The target is a Lachnospiraceae ribbon-helix-helix domain protein, the antitoxin component of a toxin-antitoxin system.

Target sequence: MERIQLYPPENLKNVIQKDAEVKGLSISQLTVDILMQHYGLAVPTENKKALPEIIDEVIEEVKVFIKENPAGTTFDLLTASETFKNIHMVSDGKPSTNRATVGKVFVSKLGKNEFKNVAIVRTQSGAAKKSVNRATLYEIL

Starting minibinder sequence: DNKEEDEFILKLVKGLFGSEEEAKAFLKYMKEEAGEEIFEFMTKADLIIEIAYYAEEFRKLQQ

The two are predicted to dock like this:
Amino acid sequence: MERIQLYPPENLKNVIQKDAEVKGLSISQLTVDILMQHYGLAVPTENKKALPEIIDEVIEEVKVFIKENPAGTTFDLLTASETFKNIHMVSDGKPSTNRATVGKVFVSKLGKNEFKNVAIVRTQSGAAKKSVNRATLYEIL
Amino acid sequence: DNKEEDEFILKLVKGLFGSEEEAKAFLKYMKEEAGEEIFEFMTKADLIIEIAYYAEEFRKLQQ
């Protein structure tokens, strides 16, 4: 594993920090994503995680979260899964739907197998309740 | 709850376009481009990026 250290001028640092905050990325992830796009390295390669692999990692991380927290705990995927939090939101200069797709797949697994005791928190109208970051809220039953 | 979030999204978009009619037209356009089922799973950060990108595309169509 290689590490690259950067010393950005103050104006660039401020822009990157704000952009990372808005995008829900770490500064390192945003920087790598931008550089990958610039050099045309964003195309699928053998070392790029495919969406099914990302889904599997998120599912395993949520299983761990559920084991570590008692019944009655509410959570979202941004909190329960570092992999989910770090899914790239931009691909090929366009918004990526990958993070939202993982969320949809996770919901399809609720009430089944390892997630039989996990449910969406719902409003009085029956709609899925959202966290302050607009992520779907779940409850450990 | 979700009614309040829907109002928040509309208010945010109204700030970009200056009229309710144009904001509603943009929201319809954006949901069609991103996919309505997927839209419901977007975090706030995803949504902001989607709005920024598609607002620019929408304005090009108005020229």
């Amino acid at each position: 594993m290689e590490r690259i250290q950067l010393y950005p001028p103050e104006n660039l640092k401020n822009v990157i920090q704000k952009d990372a905050e808005v995008k829900g990325l770490s500064i390192s992830q945003l920087t790598v994503d931008i550089l990958m796009q610039h050099y045309g390295l964003a195309v699928p390669t053998e070392n790029k995680k495919a969406l099914p692999e990302i889904i599997d990692e998120v599912i395993e991380e949520v299983k761990v979260f559920i084991k570590e927290n008692p019944a009655g705990t509410t959570f979202d995927l941004l909190t329960a899964s570092e992999t989910f939090k770090n899914i790239h939101m931009v691909s090929d200069g366009k918004p990526s739907t990958n993070r939202a797709t993982v969320g949809k797949v996770f919901v399809s697994k609720l009430g089944k197998n390892e997630f039989k005791n996990v449910a969406i928190v719902r409003t009085q109208s029956g709609a899925a309740k959202k966290s302050v970051n607009r992520a779907t809220l779940y409850e450990i039953l | 709850d979700n009614k309040e979030e829907d109002e928040f999204i509309l208010k945010l978009v109204k700030g970009l376009f200056g009229s309710e009619e144009e904001a509603k037209a943009f929201l319809k356009y954006m949901k069609e481009e991103a996919g309505e089922e997927i839209f419901e799973f977007m975090t706030k950060a995803d949504l902001i990026i989607e709005i920024a990108y598609y607002a620019e595309e929408f304005r090009k169509l108005q020229q």

All structures and binding effects described here are computed predictions, not measurements.

## Step 1: position 50

The predicted grip of the p.Glu50Ala variant on the target tightens. Position 50, in binder helix 4, rests against target Pro95 with either side chain. Alanine probably suits this nonpolar ring because it keeps the contact without bringing a charge alongside. The variant becomes the parent sequence, on which further swaps are made.

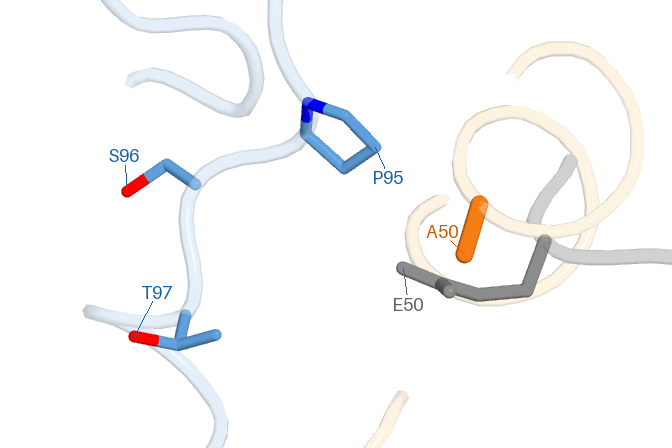
The p.Glu50Ala swap, old side chain gray and new orange, with target Pro95, Ser96 and Thr97 in blue. Throughout, dashed lines are the polar contacts of just the one model drawn; the text counts only contacts that most of the models share.

## Step 2: positions 2 and 53

Together, p.Asn2Glu and p.Tyr53Trp are a large loss for predicted binding. In helix 1, Glu2 settles against target Ala127, which asparagine only grazes, while Trp53 in helix 4 keeps tyrosine's contacts with target Lys94 and Pro95. Elsewhere, binder Ile38 and Lys44 lose packing. This step alone cannot separate the swaps, and neither is kept.

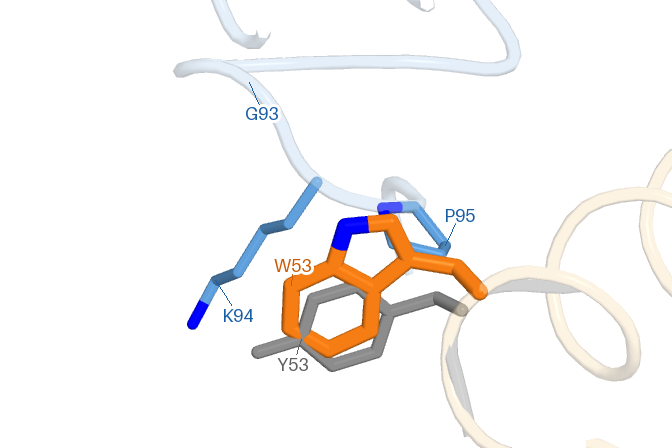
The p.Tyr53Trp swap beside target Gly93, Lys94 and Pro95.

## Step 3: position 53

Swapped into the parent sequence alone, p.Tyr53Trp severely impairs modelled binding. The indole still meets target Lys94 and Pro95, but although new contacts form elsewhere, binder Glu37 loses its salt bridge to target Lys104 and binder Ile38 leaves target Ala100. The larger ring may fit only by disturbing how helix 3 sits. Tyrosine stays.

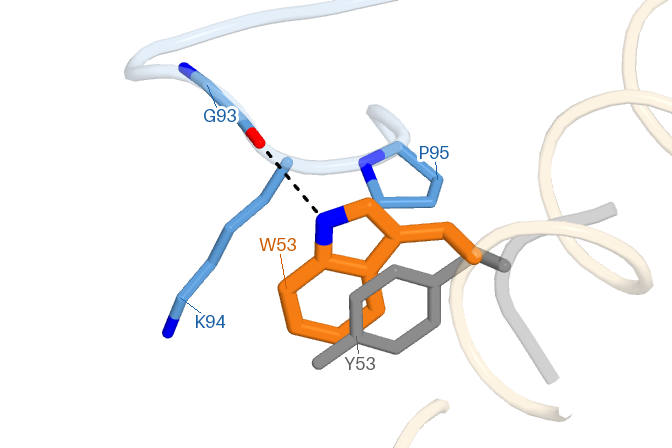
The lone p.Tyr53Trp swap with target Gly93, Lys94 and Pro95.

## Step 4: position 53

With p.Tyr53Val, the binder's computed hold on the target loosens. Valine touches target Pro95 but no longer reaches Lys94, suggesting that a short, branched side chain covers too little of this loop. The parent sequence is unchanged.

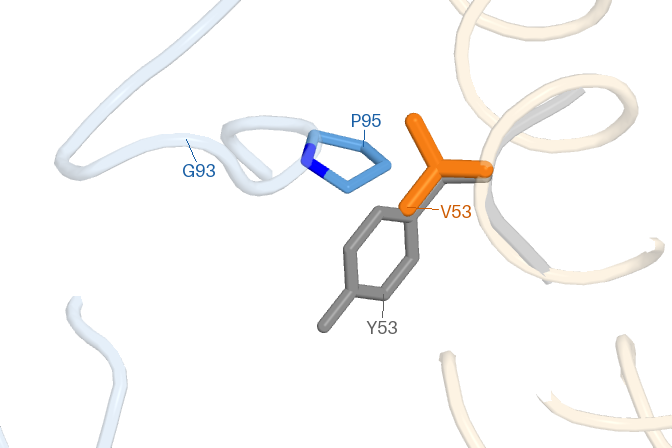
The p.Tyr53Val swap near target Gly93 and Pro95, with the old binder laid onto the new pose.

## Step 5: positions 41 and 52

The pair p.Phe41Leu and p.Ala52Val is a loss for predicted binding and is dropped. Phe41, in binder helix 3, lies along a target helix at Ala100, Gly103, Lys104 and Val107; leucine keeps only Ala100 and Lys104. Binder position 52 makes no lasting target contact either way, so the missing ring is the likelier cause, though it is not isolated.

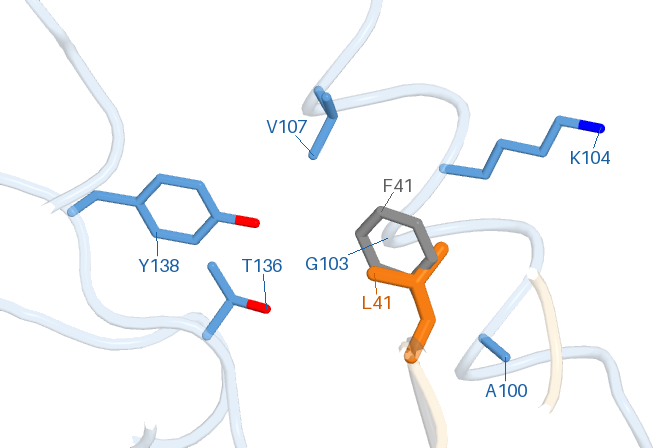
The p.Phe41Leu swap facing target Ala100, Gly103, Lys104 and Val107.

## Step 6: position 44

Placed in the parent sequence, p.Lys44Met sharply impairs predicted binding. Lys44, at the start of binder helix 4, hydrogen-bonds to the backbone of target Val132, and both packs against and pairs backbones with target Asn133. The variant cannot be placed reliably on the target. Methionine has similar length but no amino group, so losing the Val132 bond is a plausible cause. Lysine stays.

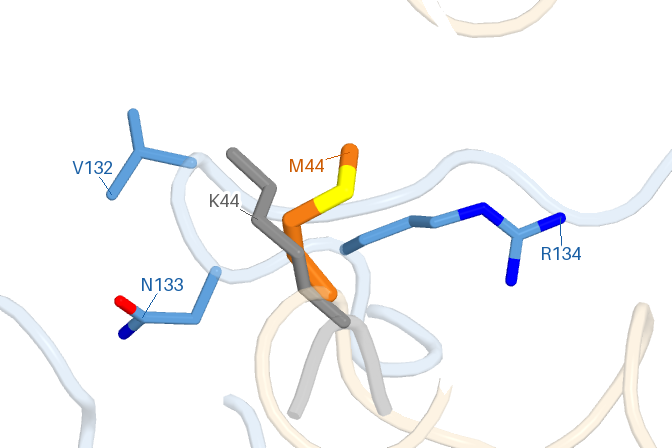
The p.Lys44Met swap with target Val132, Asn133 and Arg134.

## Step 7: positions 5 and 39

The modelled grip tightens with p.Glu5Leu and p.Phe39Leu. In helix 1, Leu5 gives up glutamate's salt bridge to target Arg134 but lies against both Arg134 and Lys130, whose long carbon stems can accept a nonpolar partner. Binder Asn2 also gains contacts with target Lys130. In helix 3, Leu39 retains the backbone hydrogen bond to target Arg134. Neither swap can be credited alone, and both enter the parent sequence.

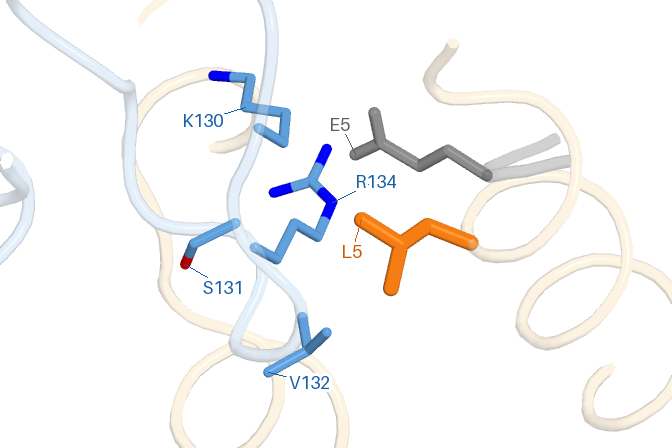
The p.Glu5Leu swap beside target Lys130, Ser131, Val132 and Arg134.

## Step 8: position 42

The p.Met42Phe swap is predicted to be roughly binding-neutral. From the loop between binder helices 3 and 4, phenylalanine adds packing against target Thr97 and Ala100 and keeps the backbone bond to target Arg134. Binder Phe8 and Glu40 also engage that arginine, but binder Asn2 lets go of target Ala128 and Lys130. Gains and losses may cancel, and the swap is not kept.

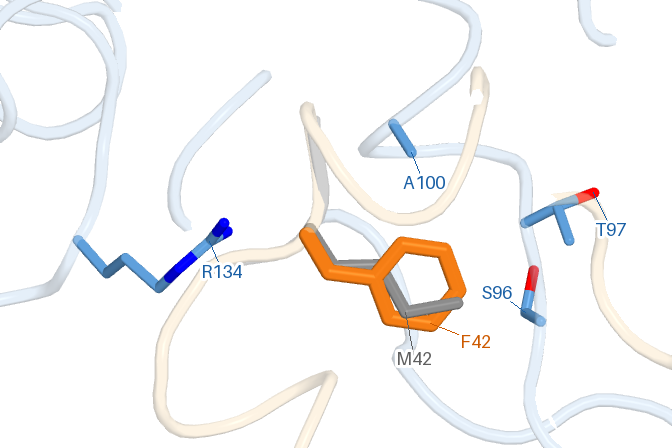
The p.Met42Phe swap among target Ser96, Thr97, Ala100 and Arg134.

## Step 9: positions 38, 41 and 45

Introduced together, p.Ile38Leu, p.Phe41Met and p.Ala45Glu impair computed binding. Binder Leu38 preserves the contacts with target Thr97 and Ala100, and binder Glu45 leans on target Met89, which alanine only brushes. Binder Met41 loses target Lys104 and Val107. Reduced coverage of that helix, or a charge beside nonpolar Met89, could be responsible. None is carried forward.

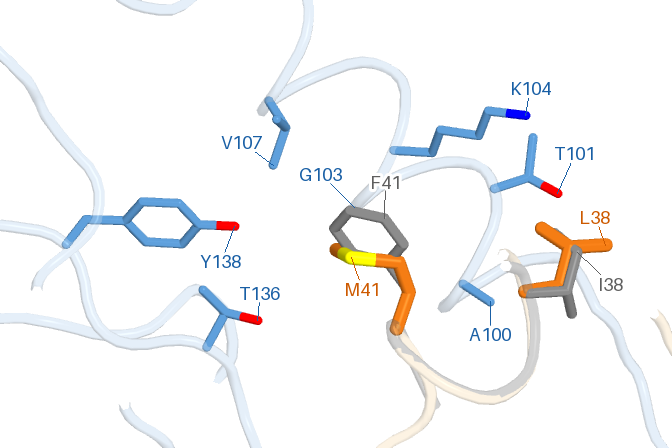
The p.Phe41Met and p.Ile38Leu swaps with target Ala100, Thr101, Gly103, Lys104 and Val107.

## Step 10: positions 46 and 49

Combining p.Asp46Trp and p.Ile49Val is a heavy loss for predicted binding, with no dependable pose. In helix 4 of the parent sequence, Asp46 forms a salt bridge with target Arg99, and Ile49 sits against target Met89, Val90 and Pro95. Tryptophan replaces the charge with bulk and valine shortens a hydrophobic side chain; either may contribute. Both are dropped.

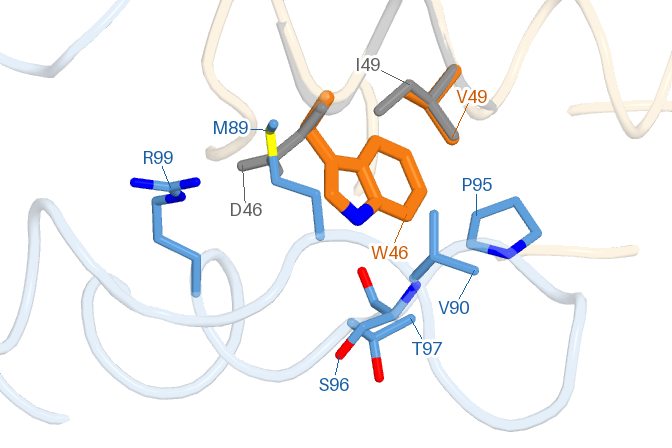
The p.Asp46Trp and p.Ile49Val swaps laid onto the earlier pose, near target Met89, Val90, Pro95 and Arg99.

## Step 11: positions 41 and 49

The expected grip loosens with p.Phe41Asp and p.Ile49Val. The pose shifts, and binder Asp41 gains a salt bridge to target Lys104 while losing Gly103 and Val107. Binder Val49 retains only target Met89. The new charge pair apparently cannot repay the nonpolar packing lost across both positions, and the parent sequence stands.

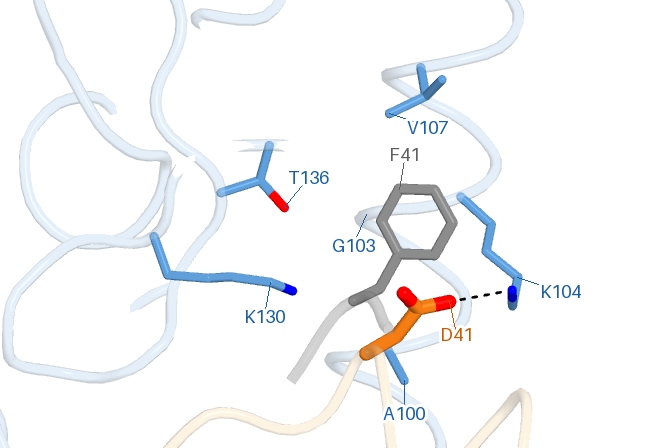
The p.Phe41Asp swap facing target Ala100, Gly103, Lys104 and Val107.

## Step 12: positions 41 and 43

Swapped into the parent sequence, p.Phe41Tyr and p.Thr43Val greatly impair modelled binding and are set aside. Beforehand, binder Phe41 covers the target helix around Gly103, and binder loop residue Thr43 touches target Leu78. The variant has no trustworthy pose, so contacts cannot explain the result. An added hydroxyl might crowd the helix, or the loop might need threonine's hydroxyl.

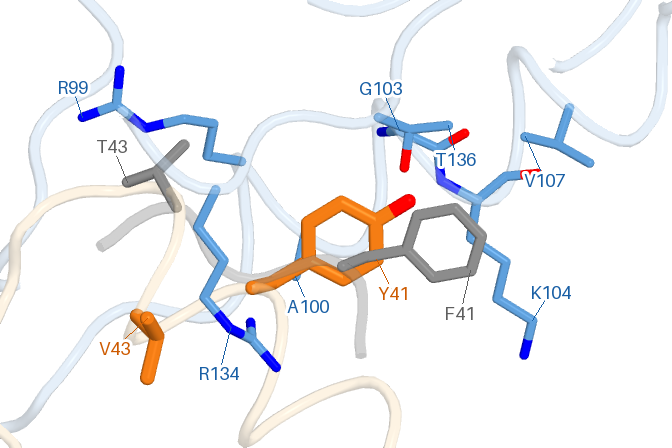
The p.Phe41Tyr and p.Thr43Val swaps laid onto the earlier pose, near target Arg99, Ala100, Gly103 and Val107.

## Step 13: positions 40 and 53

Pairing p.Glu40Gln with p.Tyr53Thr is a major loss for computed binding and leaves the pose uncertain. Glutamine lacks the charge with which binder Glu40, in helix 3, bridges to target Lys130. Threonine lacks the ring that spans target Lys94 and Pro95. Both changes could matter, and neither is retained.

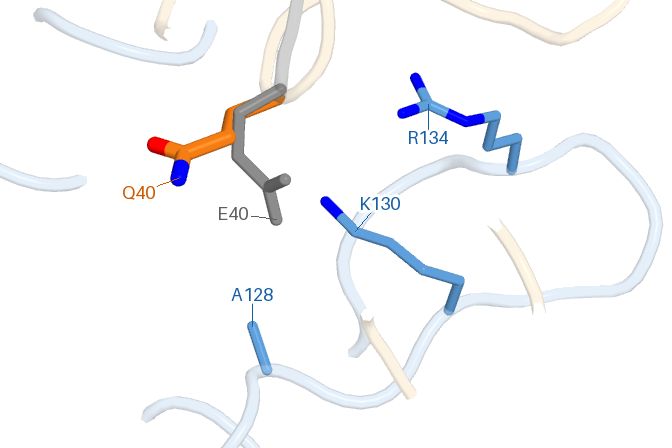
The p.Glu40Gln swap laid onto the earlier pose, with target Ala128, Lys130 and Arg134.

## Step 14: positions 1, 30 and 40

With p.Asp1Ser, p.Met30Leu and p.Glu40Asp, the predicted grip tightens. Binder Asp40 makes salt bridges and backbone hydrogen bonds to both target Lys130 and Arg134, where glutamate engages only Lys130. Binder Glu4 and Phe8 also meet that arginine, while binder Asn2 loses its hydrogen bonds. The terminal Ser1 just grazes target Ala127, and Leu30 in helix 2 has no stable target contact. The shorter acid is thus the likeliest contributor, though untested alone. All three join the parent sequence.

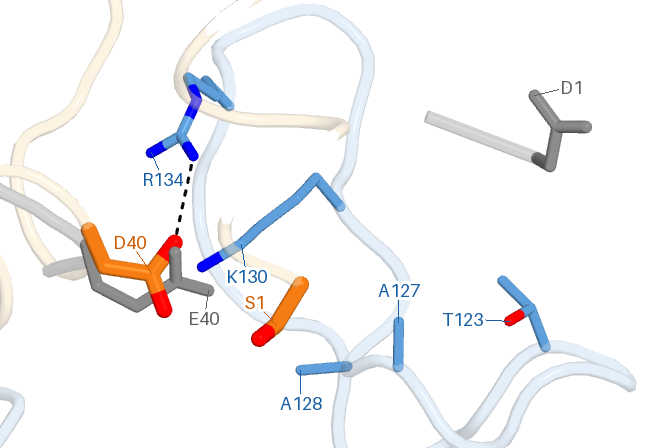
The p.Glu40Asp and p.Asp1Ser swaps with target Thr123, Ala127, Ala128, Lys130 and Arg134.

## Step 15: position 47

Put into the parent sequence, p.Leu47Trp impairs predicted binding. Either side chain reaches target Arg134 from helix 4, but with tryptophan the arginine loses its salt bridges to binder Glu4 and Asp40 and its packing with Phe8. The indole's bulk seems to disrupt this cluster, at a cost that binder Asn2's restored contacts do not cover. Leucine stays.

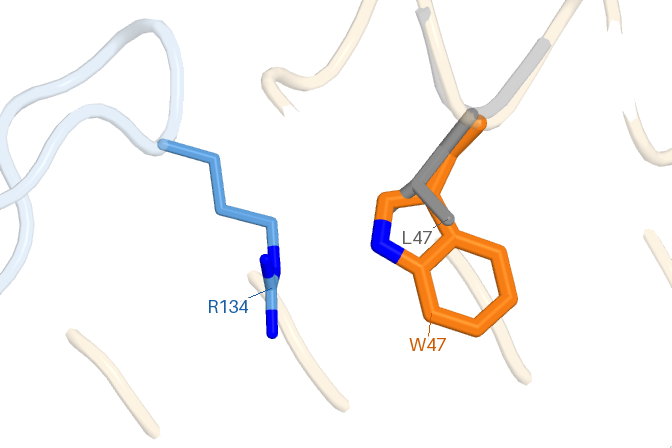
The p.Leu47Trp swap at target Arg134, with the old binder laid onto the new pose.

## Step 16: positions 5 and 47

Jointly, p.Leu5Tyr and p.Leu47Asp are a large loss for modelled binding and are dropped. In the parent sequence, Leu5 skims target Arg134 and Leu47 rests against it; the variant yields no reliable pose. Although aspartate could pair with arginine, position 47 may need nonpolar surface instead. Tyrosine's bulk may also interfere.

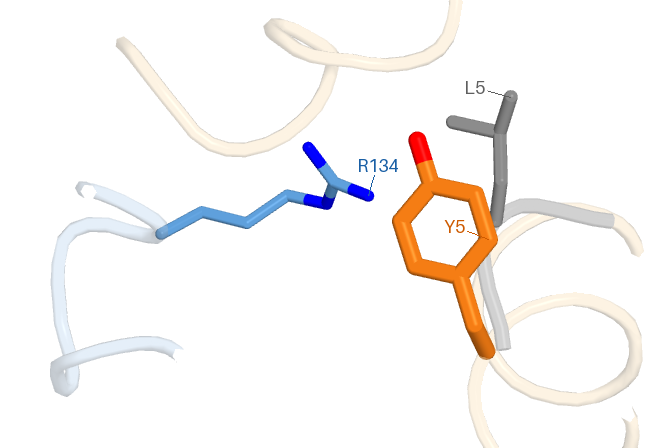
The p.Leu5Tyr swap laid onto the earlier pose, beside target Arg134.

## Step 17: positions 5, 47 and 53

Swapped in together, p.Leu5Lys, p.Leu47Met and p.Tyr53Ala strongly impair predicted binding, leaving the binder's placement unresolved. Alanine removes the ring that covers target Lys94 and Pro95, lysine brings a like charge near target Arg134, and methionine alters that arginine's packing partner. Their shares cannot be separated, and the parent sequence stands.

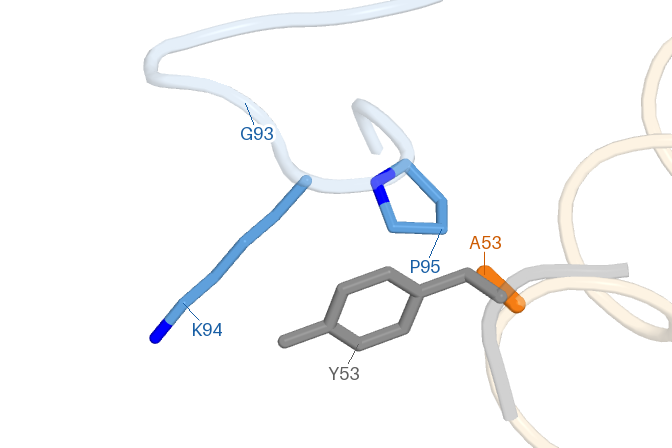
The p.Tyr53Ala swap laid onto the earlier pose, with target Gly93, Lys94 and Pro95.

## The resulting design and the target's preferences

The best design comes from step 14 and carries p.Asp1Ser, p.Glu5Leu, p.Met30Leu, p.Phe39Leu, p.Glu40Asp and p.Glu50Ala. It is predicted to bind far better than the start, and its interface is modelled with confidence.

Final sequence: SNKELDEFILKLVKGLFGSEEEAKAFLKYLKEEAGEEILDFMTKADLIIAIAYYAEEFRKLQQ

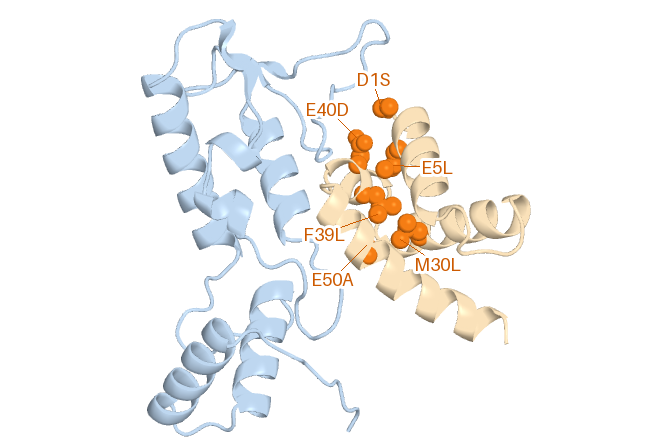
The whole final complex, target pale blue and binder pale orange, with side chains that differ from the start as orange spheres.

The predictions favor an interface carried by binder helices 3 and 4 and the loop between them. Against the target helix from Ala100 to Val107, they favor binder Phe41: every replacement fares worse, although each comes with other swaps. Along the target loop from Met89 to Pro95, they favor binder Tyr53 over both tryptophan and valine, a small uncharged Ala50, and probably the full hydrophobic reach of Ile49.

The target's basic residues appear to want acidic partners, with binder Asp40 at target Lys130 and Arg134, binder Asp46 at target Arg99, and the untested binder Glu37 at target Lys104. Binder Leu47, Glu4 and Phe8 complete the cluster around target Arg134, while binder Lys44 holds the neighboring backbone. The predictions argue against tryptophan at binder positions 47 or 53, methionine at 44, and trading the rings at 41 or 53 for smaller side chains. An added contact is best judged alongside whatever it displaces elsewhere.